The target is a PTS EIIB type-2 domain-containing protein from Anaerostipes.

Target sequence: MENKTILVLCGAGFATSTVGAKMCEDVCKELGIKGNVQKRPATQGKTAIKQLEPDAILLMAKITLDFGDIPVVNGIPLITGRGKDEVRKNLKEVLSK

Starting nanobody, numbered sequentially along the chain: QVQLVESGGGLVQAGGSLRLSCAVSGRTFSTLNMGWFRQAPGKEREFVAGIAYFGSATYVADSAKGRFTISRDNAKNSVYLQMDSLKPEDTALYYCAASESSIFSGGSSEDYYDYWGQGTQVTVSS

In silico complex, binder last:
């Protein structure tokens, strides 16, 4: 129904962004929203933000960027394997607004 | 109890630089999103810059973009505002603020912040 664009940013290696993207997709299904989940390397973050105008960012890299007032969810816990429930909770909160 | 103590303010000539510091005590600094606000005489307090608890997400107000840089050092329980190319318009009382939110949404709203410092004066002479 409502379209949301979620930008998943990863550091070196693109594989970890797949875990984050899957969680974003699952949360969108749970909320009944139409999720456009886009994966980009963190080095493309500024360009991706300009192109996609995302409603939320799942950050899966330890990089420093200015995201403006776009909501940012810390996705590093998905990489370490601890705190998956907190990431999911934060994604639900951001995407249901 | 959480306390935020700003320092590093002072008098500086236009074009100069200052580095503000905010030391945080009474709570685990690594879980706090931090922000800087300022209030000039006769004006409403306005957002300057914010930084997420995880350090990699920031937001700098348009009036300060390119001139001010926010950073944090979790080992020192401190957040910093590096102010370069200062203008007389930057003259204000600068406040440090902290938020317990697990989401960083730029941090530009005063309502986002749970704790506030007393402020440090920055005066930029023309």
């Amino acid at each position: 129904m409502e379209n949301k664009t979620i930008l998943v940013l990863c550091g070196a290696g693109f594989a970890t962004s797949t875990v984050g993207a899957k969680m974003c997709e699952d949360v969108c299904k749970e909320l009944g929203i139409k999720g456009n989940v886009q994966k980009r390397p963190a080095t493309q973050g500024k360009t991706a933000i300009k192109q996609l105008e995302p409603d939320a960012i799942l950050l899966m890299a330890k990089i420093t960027l200015d995201f403006g007032d776009i909501p940012v969810v810390n996705g590093i816990p998905l990489i370490t394997g601890r705190g998956k429930d907190e990431v999911r909770k934060n994604l639900k909160e951001v995407l249901s607004k | 109890q959480v306390q935020l103590v700003e320092s590093g303010g002072g008098l500086v000539q236009a074009g100069g630089s200052l580095r503000l510091s905010c030391a945080v005590s009474g709570r685990t600094f690594s879980t706090l999103n931090m922000g800087w606000f300022r209030q000039a005489p006769g004006k409403e307090r306005e957002f300057v810059a914010g930084i997420a608890y995880f350090g990699s997400a920031t937001y700098v107000a348009d009036s300060a973009k390119g001139r001010f840089t926010i950073s944090r050092d979790n080992a020192k329980n401190s957040v910093y505002l590096q102010m370069d190319s200062l203008k007389p318009e930057d003259t204000a009382l600068y406040y440090c603020a902290a938020s317990e939110s697990s989401i960083f949404s730029g941090g530009s709203s005063e309502d986002y912040y749970d704790y506030w410092g007393q402020g440090t004066q920055v005066t930029v002479s023309s």

All structures and binding outcomes described here were predicted by computation, not measured.

The first design combined T58→R in the binder's CDR2 with F104→D in CDR3, and predicted binding was far weaker than for the starting nanobody. T58 had hydrogen bonded to the backbone of target L65 and F67, and F104 had made a backbone hydrogen bond with target V72. The mutant could not be placed reliably on the target, so the contacts cannot say which mutation was responsible.

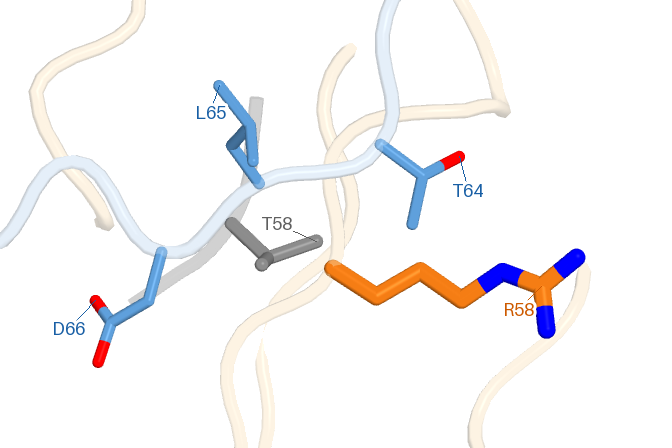
T58→R near target T64, L65 and D66, with the old side chain in gray, the new one in orange and target residues in blue. Each close-up shows one of several predicted models, with close polar atoms joined by dashes; the text follows the consensus of the predictions, so the two can differ.

G107→P in CDR3 was predicted to stabilize the complex, and became the running best. The glycine had made no lasting contact, and the proline only grazed target G68 and D69, but binder F104 now packed against target V72. Proline restricts the backbone, so it may have helped by holding the loop in a useful shape.

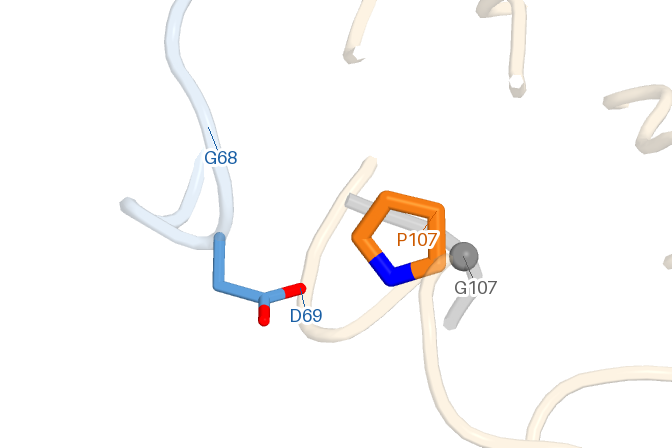
G107→P beside target G68 and D69.

With S105→Y in CDR3, predicted binding was weaker than for the running best. The serine had rested against target P71, and the tyrosine kept that contact while also reaching target K97. Touching more of the target brought no benefit, and the contacts do not explain the loss.

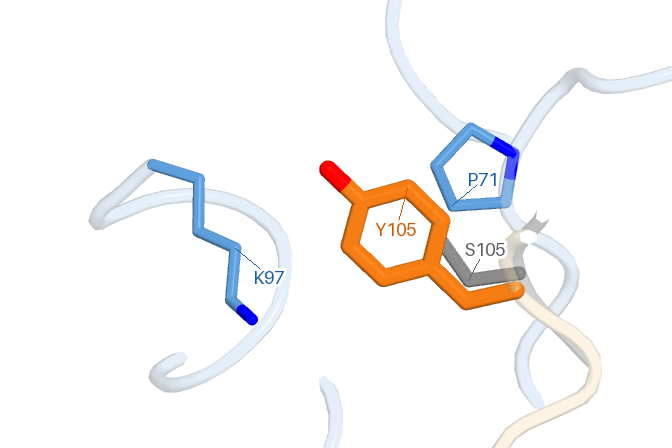
S105→Y with target P71 and K97.

Two CDR3 mutations, S102→R and G106→A, were together predicted to stabilize the complex, and both were carried forward. Position 102 traded a hydrogen bond to target N90 for a salt bridge with E86, an acidic residue on the same helix. Where G106 had only brushed target D69, alanine packed against it and formed a backbone hydrogen bond. Either gain could have mattered, and the design improved even though binder F104 lost its packing on target V72.

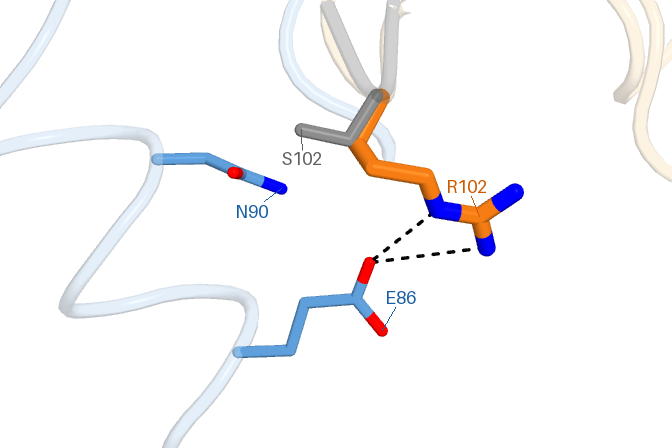
S102→R with target E86 and N90.

Pairing Y53→Q in CDR2 with S105→H was predicted to destabilize the complex greatly. Y53 had been in slight contact with target N74, and S105 had sat against target P71. No dependable binding arrangement emerged, leaving no new contacts to interpret.

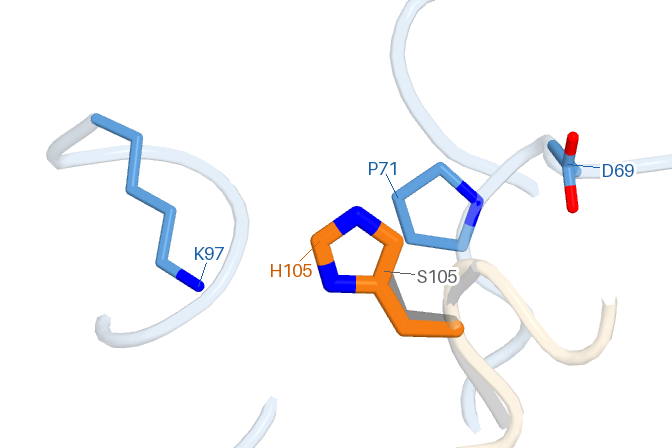
S105→H near target D69, P71 and K97.

Y59→H in CDR2, made with P107→V, gave weaker predicted binding. The tyrosine had packed against target G68 and D69, whereas histidine kept only the G68 packing and hydrogen bonded to target D66. The salt bridge between D66 and the binder's framework residue K65 disappeared. Valine replaced the proline's packing on D69 with a hydrogen bond from its backbone. The new bonds may not have repaid the lost salt bridge and the proline's rigidity.

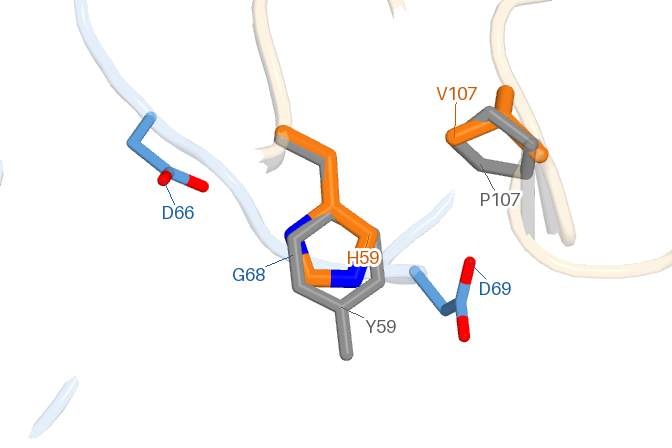
Y59→H and P107→V with target D66, G68 and D69.

For the CDR2 pair G55→S and Y59→F, predicted binding was much weaker. Phenylalanine covered target G68 and D69 as tyrosine had. G55 had lain lightly against target T64, while serine hydrogen bonded to the backbone of target I63. Binder S56 switched its backbone hydrogen bond from target L65 to I63, and binder A57 left target V72. This shift may have been the cost, although binder F54 gained packing on target L59 and V73.

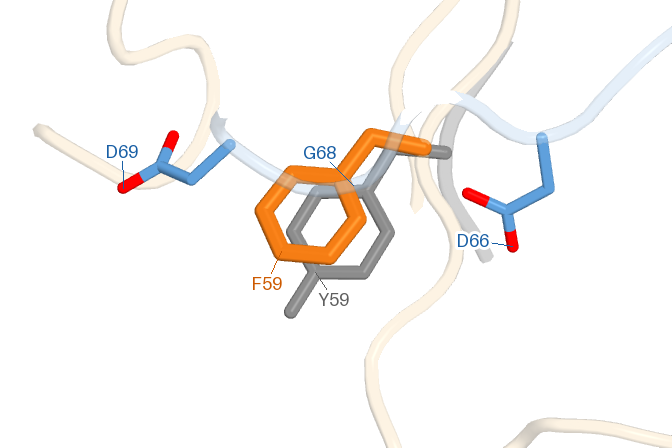
Y59→F with target D66, G68 and D69.

On its own, R102→Y was predicted to destabilize the complex severely. The arginine's salt bridge with target E86 gave way to glancing contacts with E86 and N90. An uncharged ring cannot supply that charge pairing, which suggests the salt bridge was a real asset in the model.

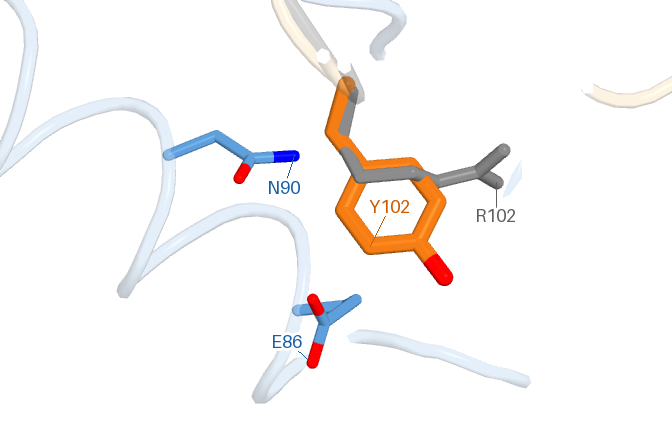
R102→Y with target E86 and N90.

F104→L with S105→D made predicted binding far weaker. Leucine kept the backbone hydrogen bond with target V72, added another with N74, and packed against V73 and N90. Position 105 left target P71 to pack against and hydrogen bond with N74. The binder had settled in a different pose, so these contacts belonged to another, apparently poorer, way of docking.

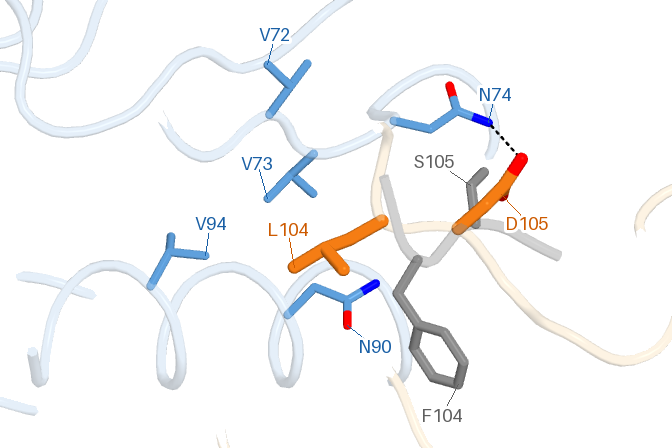
F104→L and S105→D with target V72, V73, N74, N90 and V94, the old binder overlaid on the new pose.

The CDR3 combination of I103→W and A106→H was predicted to be strongly destabilizing. Isoleucine had fitted against N90, E93 and V94 on the target helix, while tryptophan lost N90 and spread onto P71 and V73. Histidine still packed and hydrogen bonded with target D69, but the backbone-to-backbone bond was gone. Binder P107 and S108 lost contacts with D69, S56 lost its bond with target L65, and R102 came close to the like charge of target K89. The larger side chains may have pushed the loops out of position.

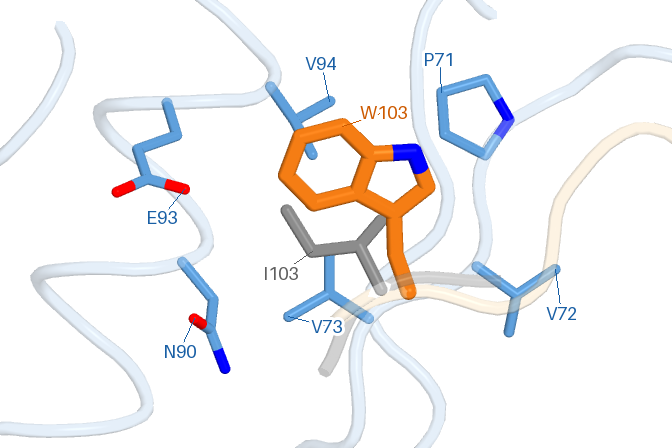
I103→W with target P71, V72, V73, N90, E93 and V94.

When Y53→H was combined with A106→V, predicted binding fell sharply. Histidine lost the tyrosine's faint contact with target N74, and valine made the same backbone hydrogen bond and packing with target D69 as alanine. Such small contact changes do not account for so large a drop.

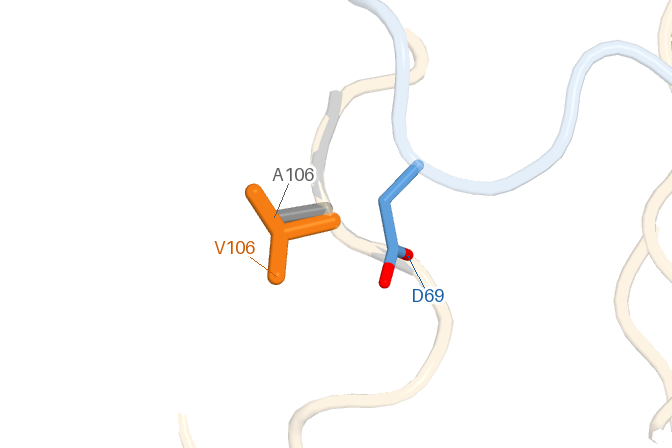
A106→V beside target D69.

S56→P in CDR2 together with A106→R gave stronger predicted binding, and this design became the running best. Proline kept the backbone hydrogen bond with target L65 and packed against T64 instead of K62. Binder G55 gained a backbone bond with target I63, and F54 extended its packing to target L59 and V73. Arginine only skimmed target D69, giving up alanine's bond and packing, and binder P107 and S108 also lost contacts there. A better seated CDR2 is a plausible explanation, though neither mutation was tested alone.

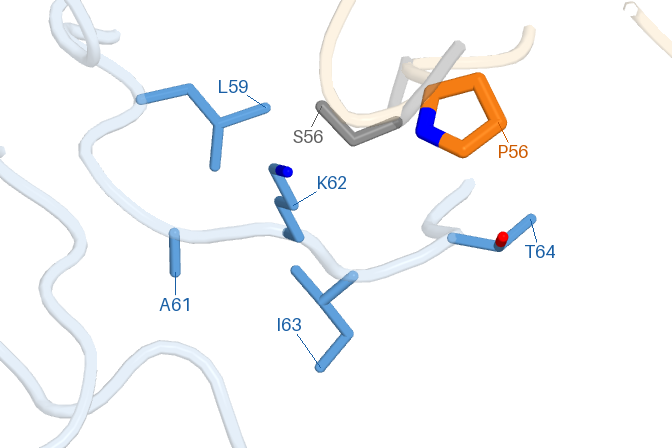
S56→P with target L59, A61, K62, I63 and T64.

F54→W in CDR2 was predicted to destabilize the complex considerably. Phenylalanine had packed against L59, V72, V73 and N74 on the target's strands, and tryptophan kept all but L59. Binder G55 and T58 lost hydrogen bonds to the backbone of target I63 and D66, respectively, and P56 slid from target T64 to K62. The larger ring probably displaced CDR2, and renewed contacts between binder R106 and target D69 did not compensate.

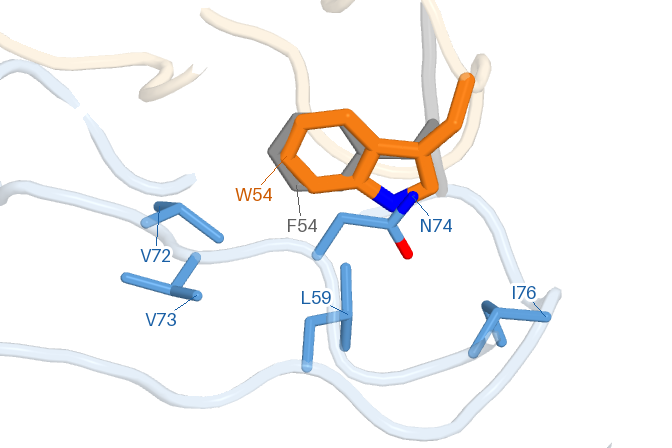
F54→W with target L59, V72, V73, N74 and I76.

G55→I with R106→K led to much weaker predicted binding. Isoleucine packed against target L59 and K62 but lost the glycine's backbone bond with I63. Further along CDR2, P56, A57 and T58 lost contacts with target L65, V72 and D66, respectively. Lysine sat closer against target D69 than arginine had, and binder P107 and S108 regained contacts there. As with the earlier serine, a side chain at 55 may have disturbed CDR2, although both designs carried another mutation.

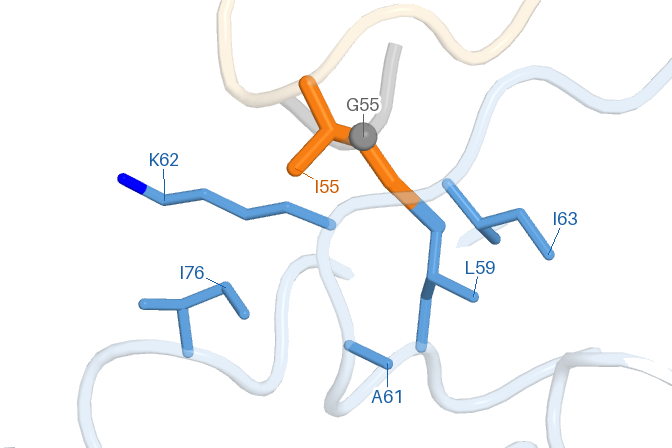
G55→I with target L59, A61, K62, I63 and I76.

R102→K and P107→N were jointly predicted to destabilize the complex by a wide margin. Lysine retained the positive charge but not the salt bridge, only grazing target E86 and N90, and asparagine lost the proline's light touch on target D69. In CDR2, P56 lost its bond with target L65, and A57 and Y59 came away from target V72 and D69. Arginine's longer reach and broader charged group may suit E86 better, but removing the proline could also have contributed.

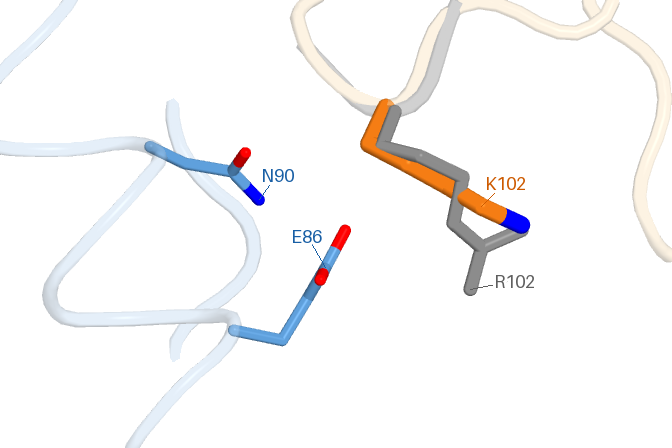
R102→K with target E86 and N90.

With F54→S and I103→L, predicted binding was far weaker. These positions had packed against the target's strands at L59 and V72 to N74, and its helix at N90, E93 and V94. The mutant had no reliable docked structure. Losing the aromatic ring is a likely cause, but the reshaped side chain at 103 cannot be excluded.

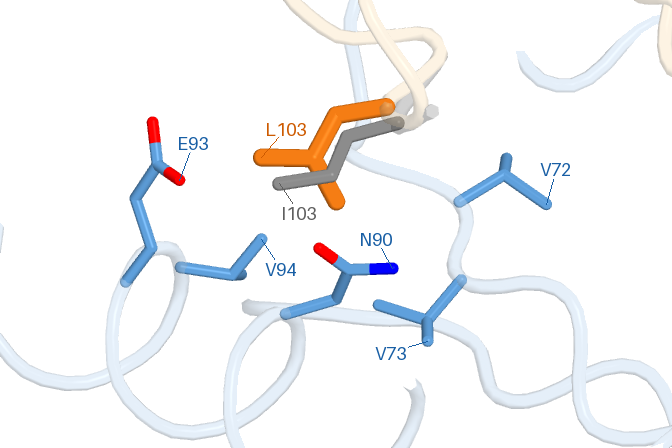
I103→L near target V72, V73, N90, E93 and V94.

The best design overall carried S56→P, S102→R, G106→R and G107→P. Its interface was modelled with confidence, and its predicted binding was far stronger than the starting nanobody's.

Final sequence: QVQLVESGGGLVQAGGSLRLSCAVSGRTFSTLNMGWFRQAPGKEREFVAGIAYFGPATYVADSAKGRFTISRDNAKNSVYLQMDSLKPEDTALYYCAASESRIFSRPSSEDYYDYWGQGTQVTVSS

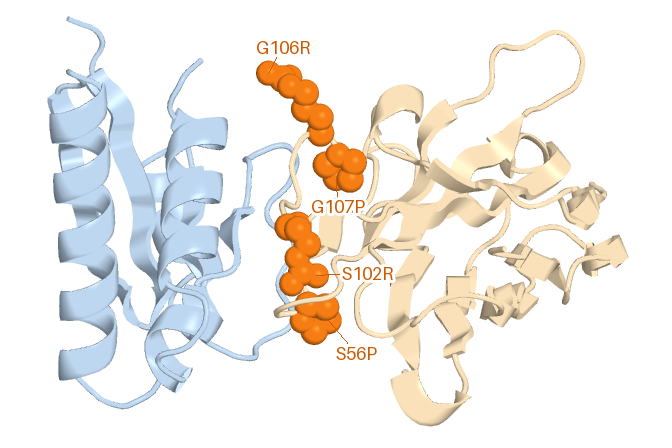
The final complex, with the target in pale blue, the binder in pale orange and side chains that differ from the start as orange spheres.

The predictions favor a binder whose CDR2 runs along the target loop from I63 to D69, held by backbone hydrogen bonds from G55, P56 and T58. Phenylalanine at 54 suits the target's strands, with A57 against target F67 and V72, and Y59 against G68 and D69. In the best design, Y53 also hydrogen bonds to target N74, while framework V60 and K65 hold target D66. In CDR3, the predictions favor arginine at 102 for target E86, isoleucine at 103 against the helix, F104 paired with target V72, a small serine at 105 beside target P71, and proline at 107. The evidence for arginine at 106 is less clear.

The predictions argue against larger rings at 54 and 105 and against giving up the E86 salt bridge. More tentatively, since these changes came in pairs, they disfavor side chains at 55 and bulk at 103. Every design that lost the backbone bond between binder position 56 and target L65 had much weaker predicted binding, whatever contacts it gained elsewhere.